Target, a bacterial polyketide-8 synthase acyl carrier protein 1: MTTGLDAARKQEIKEIVCDILEIDEDEVTETSLFKEQHDADSLRAIEILAALERTQKVTIDQAELSRMVNLEGVYVVVSEAAQN

Starting nanobody, numbered sequentially along the chain: DVQLVESGGGLVQPGGSLRLSCAASGFTFSTGTMGWFRQAPGKEREFIGAIRLFTGRTYYADSEQGRFTISRDNSKNTLYLQMNSLRPEDTAVYYCAKASGFRTYMEPPSLYDYWGQGTLVTVSS

Predicted starting complex, target first:
């Protein structure tokens, strides 16, 4: 299902996540799990949330961390936050 | 449009220092990867180092021996290359570049889509 984010914004978000996780962009898919497949810990997850709030100019409730487990979840959460 | 303009090149004596600038426009200077390259006459373009703009992490070619430092000023949208202890073999045209995509290994020039025109550095007595 297509989110409310255009391709350029999705690419920017992907680059931020890959930078924080220190992984190549071709190693990550929309569904690959940050914790299990890319060695993300809780500090990395918080870093991603904080980075996206600043760069996307949105507010993201910390409860949303449970949904931000892969790029698909991140895109959905950011899209929802941008619509408010 | 992405544009990169290098400046600060010139003639410098061996052992001297020089700081190059790369003024960037056409993108937000807060994400992605930028690199510095150089090309001496008759040689292929050589990777010097790269910086990840969001985290600020820097990576340098093994061969440059710690004499060069990459930094940036986000308020001026400018990337810098500080070069110390310069030697005649550092004589080259120096380029800054912006990559598309994201890779942990950023040495190949083919990973970079946008290039400046270059600035000439001549190290000679």
């Amino acid at each position: 299902m297509t989110t409310g984010l255009d391709a350029a914004r999705k690419q920017e978000i992907k680059e931020i996540v890959c930078d924080i996780l220190e992984i190549d962009e071709d190693e990550v898919t929309e569904t690959s799990l940050f914790k299990e497949q890319h060695d993300a810990d809780s500090l990395r997850a918080i870093e991603i949330l904080a980075a996206l709030e600043r760069t996307q100019k949105v507010t993201i409730d910390q409860a949303e961390l449970s949904r931000m487990v892969n790029l698909e979840g991140v895109y959905v959460v950011v899209s929802e936050a941008a619509q408010n | 449009d992405v544009q990169l303009v290098e400046s600060g090149g010139g003639l410098v004596q061996p052992g001297g220092s020089l700081r190059l600038s790369c003024a960037a426009s056409g993108f937000t200077f807060s994400t992605g990867t930028m690199g510095w390259f150089r090309q001496a006459p008759g040689k292929e373009r050589e990777f010097i180092g790269a910086i990840r703009l969001f985290t600020g992490r820097t990576y340098y070619a093994d061969s440059e021996q710690g004499r060069f430092t990459i930094s940036r000023d986000n308020s001026k949208n400018t990337l810098y290359l500080q070069m110390n202890s310069l030697r005649p073999e550092d004589t080259a045209v120096y380029y800054c570049a912006k990559a598309s995509g994201f890779r942990t290994y950023m040495e190949p020039p083919s990973l970079y889509d946008y290039w400046g025109q270059g600035t000439l550095v001549t190290v000679s007595s």

All structures and binding effects described here came from computation, not measurement.

## Candidate 1

Binder swaps F54H, R57L, F102Y and R103F spanned CDR2 and CDR3. F54 had rested against target I16, I20, A51 and T55, F102 against C18, D19 and I23, and the arginines had paired with target E22, E25 and D26. Predicted binding was weaker. The variant could not be placed reliably, but losing a hydrophobic ring and positive charge plausibly hurt on this acidic surface.

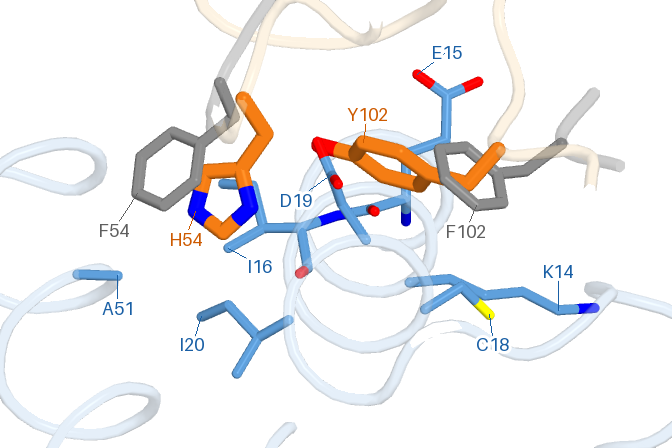
Binder F102Y and F54H overlaid on the earlier pose near target I16, C18, D19 and I20, with old side chains gray, new ones orange and target residues blue. The close-ups each come from a single predicted structure, whose polar contacts are dashed; the text follows the consensus of the predictions, so the two can differ.

## Candidate 2

T31I and T55Q replaced binder threonines that had touched target I16 and hydrogen-bonded to D19, respectively. The pair gave a predicted gain and became the baseline. I31 lay against target E12 and I16, while Q55 only grazed D19 and I20. Added nonpolar contact may have outweighed the lost hydrogen bonds.

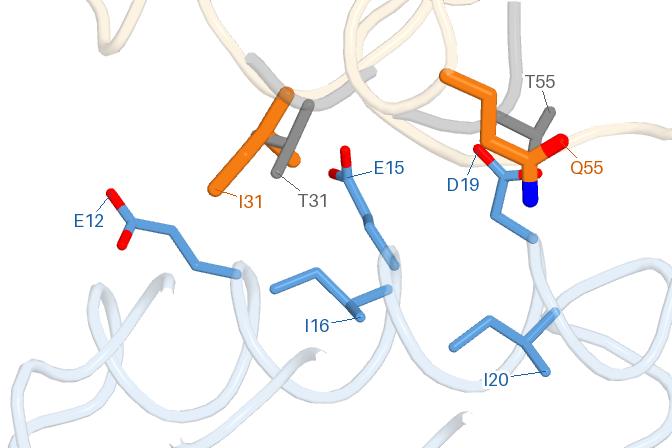
Binder T31I and T55Q beside target E12, I16, D19 and I20.

## Candidate 3

In CDR3, S100N changed a residue with no stable contact, and R103N removed an arginine beside the target's acidic D24–D26 stretch. The swaps were predicted to be neutral and were not kept. N100 found no partner and N103 merely brushed target D24, suggesting that this arginine was dispensable.

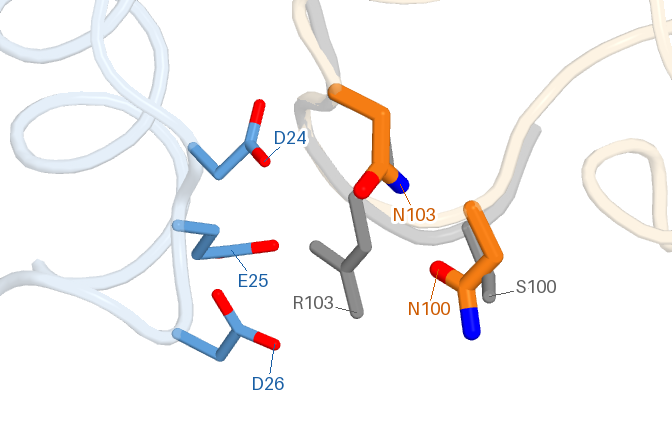
Binder R103N and S100N near target D24, E25 and D26.

## Candidate 4

M106P replaced a CDR3 methionine that made no lasting contact with the target. The modelled interaction got stronger, and the swap was retained. Proline made no lasting contact either, so contacts did not explain the gain; its ring may have restrained the loop in a useful shape.

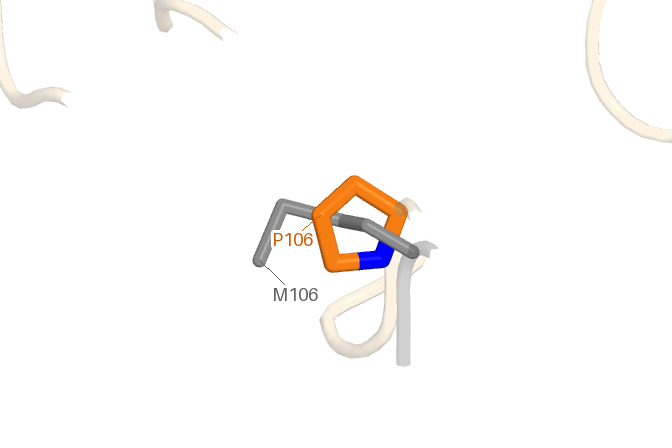
Binder M106P, with no target residue close enough to draw.

## Candidate 5

G101K, R103Y and T104R came together in CDR3. G101 had skimmed target Q11, E15 and E25, R103 had touched D24, and T104 had contacted E22 and I23 while hydrogen-bonding to D24. Predicted binding was essentially unchanged, and the baseline stood. K101 met target E25, Y103 hydrogen-bonded to D26, and R104 formed salt bridges with D24 and E27. Why these complementary contacts brought no gain was unclear.

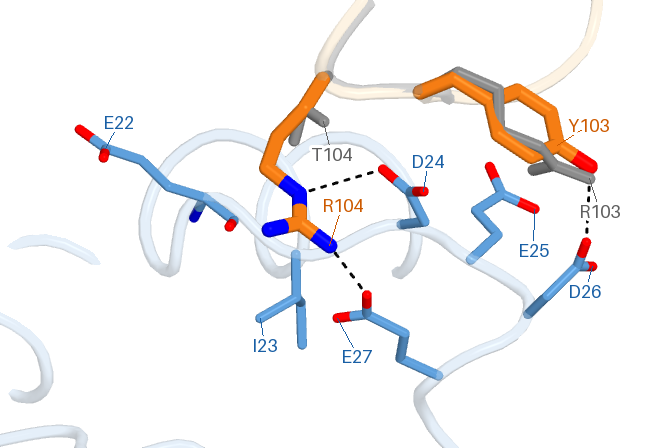
Binder T104R and R103Y along target E22–E27.

## Candidate 6

I31V accompanied R52E, G101E and R103E. Binder I31 had contacted target E12 and I16, R103 had touched D24, and R52 and G101 had sat loosely near D19 and E25, respectively. A large predicted loss followed. No dependable pose emerged, but the acidic target probably repelled the added glutamates.

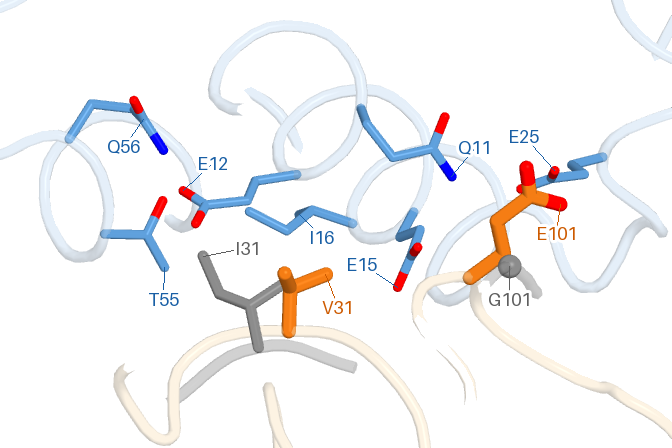
Binder I31V and G101E overlaid on the earlier pose near target E12, E15, I16 and E25.

## Candidate 7

S100F, G101N and F102Y altered consecutive CDR3 residues. The first two had made only glancing contacts, whereas F102 had lain on target C18, D19 and I23 and bonded to the E25 backbone. The variant was predicted to bind much more weakly. Y102 preserved those contacts, N101 met target E25 and F100 hardly engaged, leaving the loss largely unexplained.

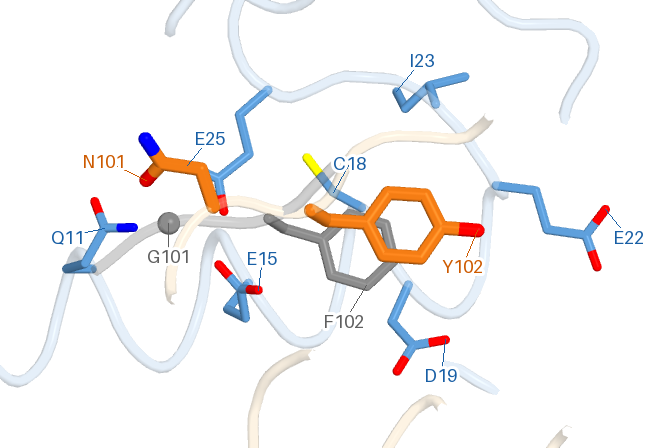
Binder F102Y and G101N near target C18, D19, I23 and E25.

## Candidate 8

I31K and R103H replaced binder residues that had rested on target E12 and I16, and on D24, respectively. The modelled interaction got far weaker, with no trustworthy pose. Lysine may have suited the nonpolar target I16 poorly, although its effect could not be separated from the histidine's.

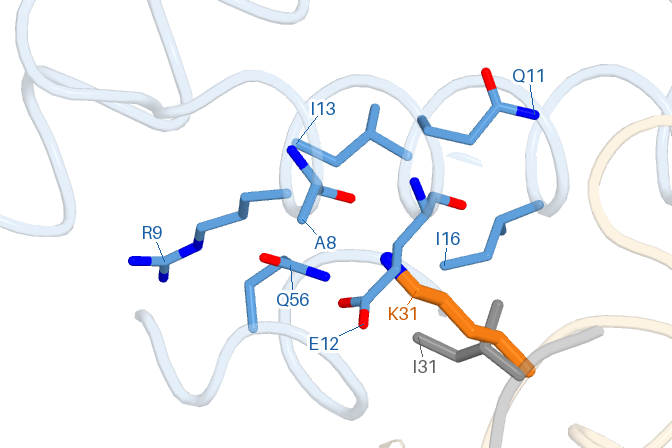
Binder I31K overlaid on the earlier pose near target E12, I13 and I16.

## Candidate 9

T28Y and I31Y in CDR1 were combined with G101K and T104K. T28 and T104 had hydrogen-bonded to target E12 and D24, respectively; I31 had touched E12 and I16, and G101 had grazed E25. The set was predicted to be deleterious. Y28 disengaged, Y31 exchanged target I16 for E15, and K104 lost I23 and the side-chain bond to D24. K101 stayed loosely engaged, probably offering little compensation.

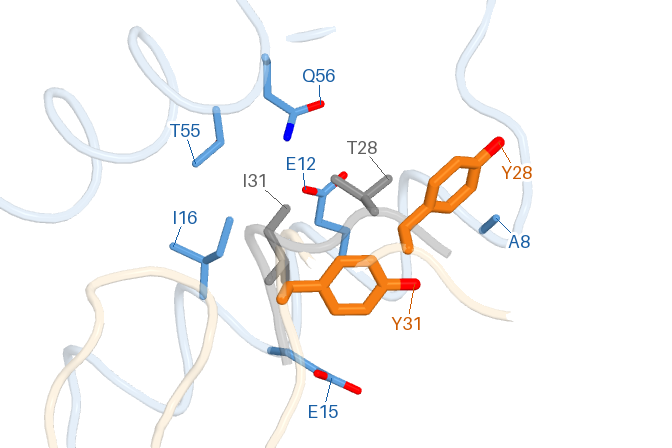
Binder I31Y and T28Y near target E12, E15 and I16.

## Candidate 10

The CDR3 swaps were S100A, R103Y, T104R and Y105R. S100 had brushed target Q11 and E15, R103 and T104 had lain along the E22–D24 loop, and Y105 had lacked a stable partner. Predicted binding was stronger, making this the baseline. The A100 backbone bonded to target Q11, Y103 covered D24 and E25, and R104 paired with D24 and E27. R105 stayed free but may have added long-range attraction, a possible reason for the contrast with candidate 5.

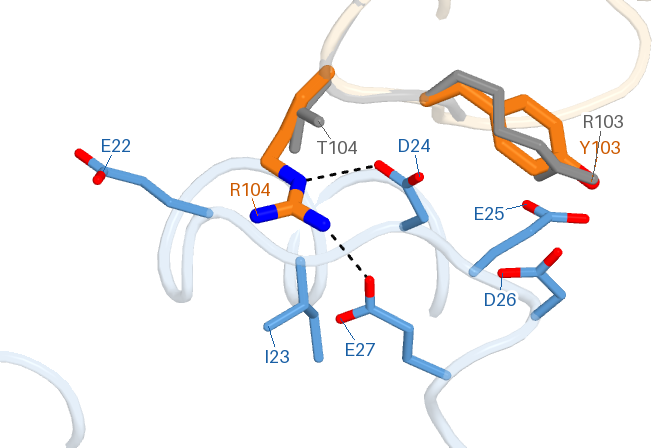
Binder T104R and R103Y beside target E22–E27.

## Candidate 11

T33Y enlarged a CDR1 residue that had only skimmed target E15. The result was a predicted loss. Y33 found no steady partner, and binder F102 lost contact with target I23, so the bulky ring may have disturbed the neighboring loop.

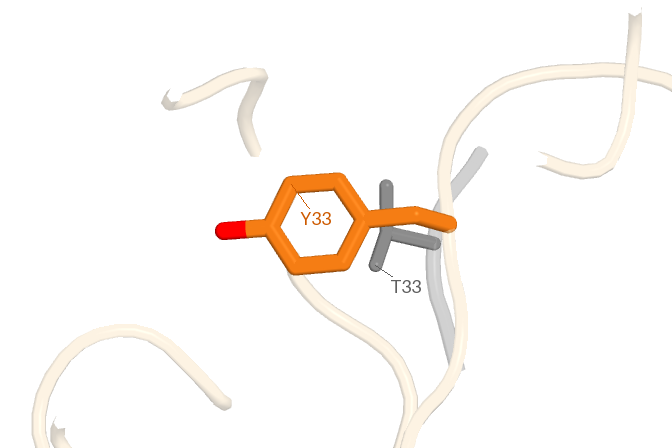
Binder T33Y, with no target residue near enough to show.

## Candidate 12

I31T, Y103R and R104T restored starting residues. I31 had touched target E12 and I16, Y103 had covered D24 and E25, and R104 had paired with D24 and E27. This variant was predicted to bind more weakly. T31 gained a hydrogen bond to target E15, but R103 touched only D24 and T104 could not form the salt bridges. The CDR3 reversions seemed the likelier cause.

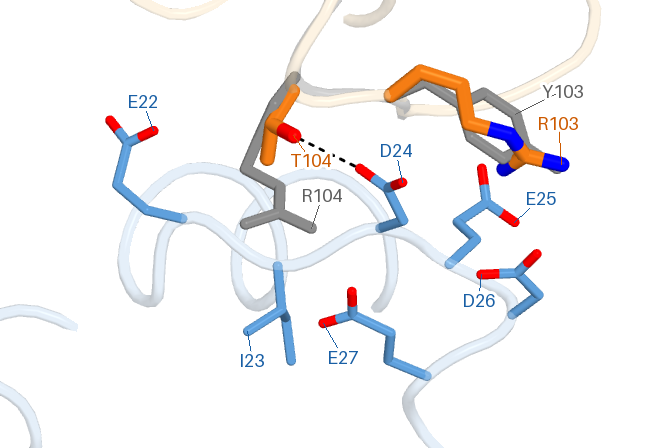
Binder R104T and Y103R along target E22–E27.

## Candidate 13

Y103L and R104K replaced the binder ring lying on target D24 and E25 and the arginine bridging D24 and E27. Predicted binding was far weaker, and the pose was uncertain. Because charge was conserved, the aromatic ring, arginine's broader hydrogen-bonding group, or both probably mattered.

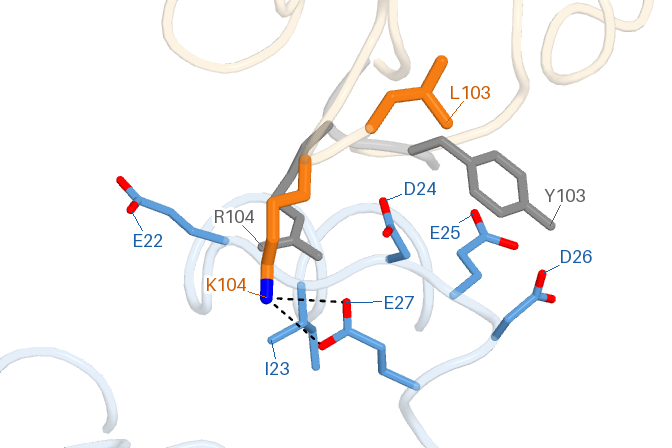
Binder R104K and Y103L near target E22–E27.

## Candidate 14

I31T was combined with A99P and G101K. Binder I31 had contacted target E12 and I16, A99 had held no contact, and G101 had grazed Q11, E15 and E25. The swaps were predicted to be beneficial and were carried forward. T31 hydrogen-bonded to target E15, K101 lay on E25 and paired with D26, and binder R52 gained salt bridges to target D19 and E22. Better charge pairing and loop stiffening by the noncontacting P99 may both have contributed.

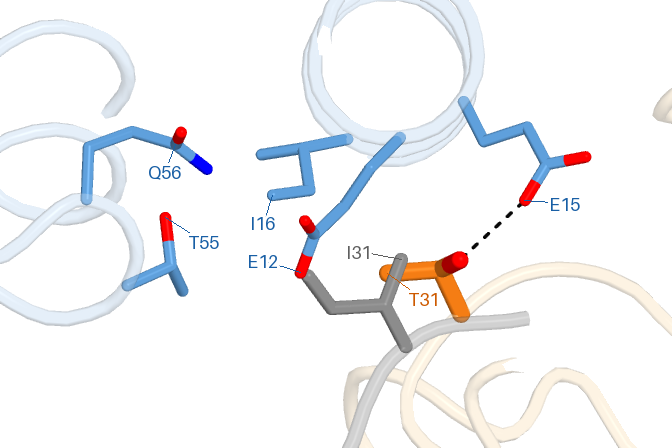
Binder I31T beside target E12, E15 and I16.

## Candidate 15

The binder received R52N, F102Y and P106L. R52 had paired with target D19 and E22, F102 had rested on E15, C18 and D19, and P106 had lacked a partner. The predicted loss was large. N52 and Y102 each hydrogen-bonded to target D19, and L106 stayed free. The salt bridges from binder positions 52 and 57 disappeared, which, together with removal of the proline, could account for the result.

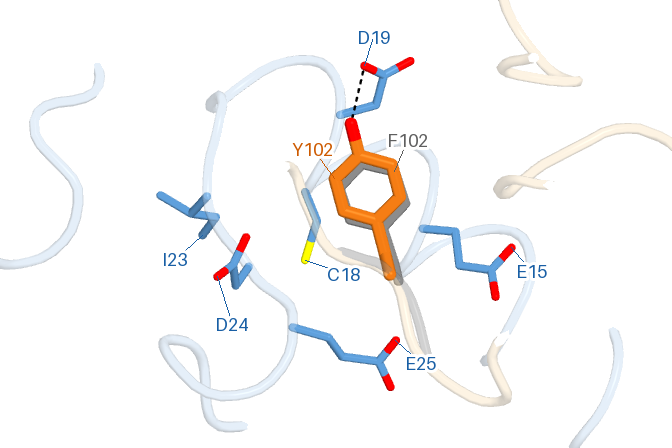
Binder F102Y near target E15, C18, D19 and E25.

## Candidate 16

R52Y, F54D and R57K all fell in CDR2. The arginines had engaged target D19 and E22, while F54 had covered the patch around I16, I20 and A51. The modelled interaction became much weaker. D54 paired with target R54 and K57 with D19, but Y52 scarcely reached D19. The new salt bridges apparently could not replace the hydrophobic contact and the bonds of binder R52.

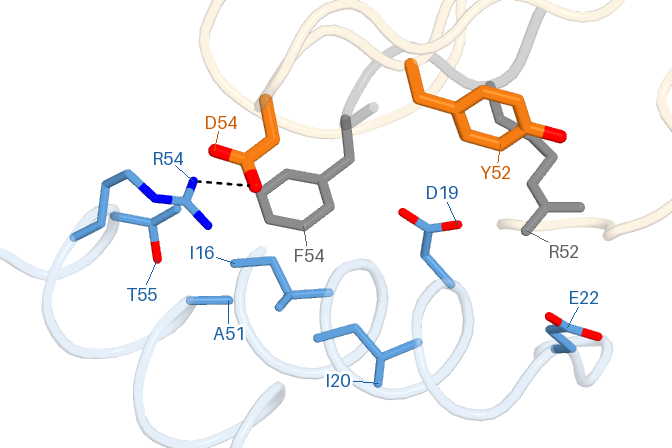
Binder F54D and R52Y near target I16, D19, I20, E22 and R54.

## Candidate 17

R57Y alone removed a binder arginine paired with target E22. Predicted binding stayed about level, and the baseline was kept. Y57 made no stable contact, suggesting that the salt bridge was expendable, perhaps because binder R52 also engaged target E22.

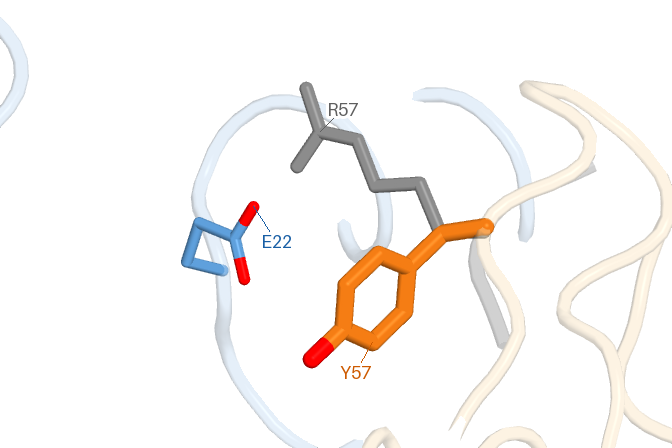
Binder R57Y near target E22.

## Candidate 18

Y103R and E107A changed CDR3. Y103 had lain on target D24 and D26, hydrogen-bonding to the latter, while E107 had held no contact. The pair was predicted to be deleterious. R103 touched target D24 and paired with D26, and A107 remained free. Tyrosine's fit may have been worth more than extra positive charge.

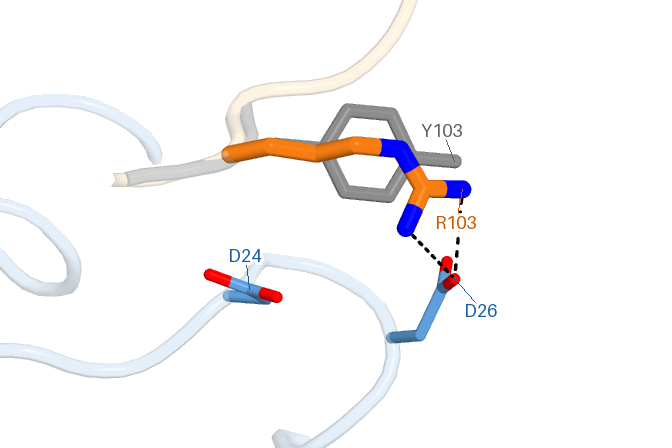
Binder Y103R beside target D24 and D26.

## Final design and what the predictions favored

Candidate 14 was the best overall: DVQLVESGGGLVQPGGSLRLSCAASGFTFSTGTMGWFRQAPGKEREFIGAIRLFQGRTYYADSEQGRFTISRDNSKNTLYLQMNSLRPEDTAVYYCAKPAKFYRRPEPPSLYDYWGQGTLVTVSS

It carried T55Q, A99P, S100A, G101K, R103Y, T104R, Y105R and M106P, with position 31 back to threonine. It was predicted to bind far more tightly than the starting nanobody, with moderate confidence in the modelled interface.

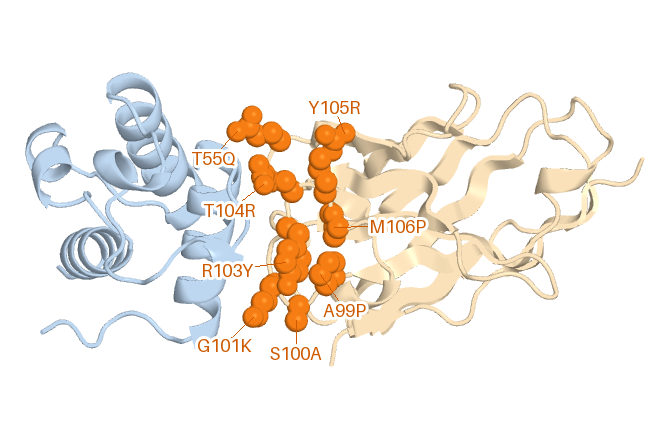
The final complex, with the target pale blue, the binder pale orange and side chains that differ from the start as orange spheres.

The predictions favored hydrophobic anchors surrounded by well-placed positive groups. Binder F54 covered target I16, I20, A51 and T55, while F102 rested on target E15, C18 and D19 and bonded to the E25 backbone. Binder R52 matched target D19 and E22, K101 matched D26, and R104 matched D24 and E27. Alongside R104, tyrosine suited binder position 103, and either threonine or isoleucine served at 31. Proline at 106 gave the only predicted gain isolated to one swap, despite lacking steady contact.

The predictions disfavored acidic residues facing this target, polar replacements for binder F54, removal of R52, lysine at 104, and tyrosine at 102 or the tested CDR1 positions. Apart from T33Y, these warnings rested on combined swaps, so individual effects remained uncertain.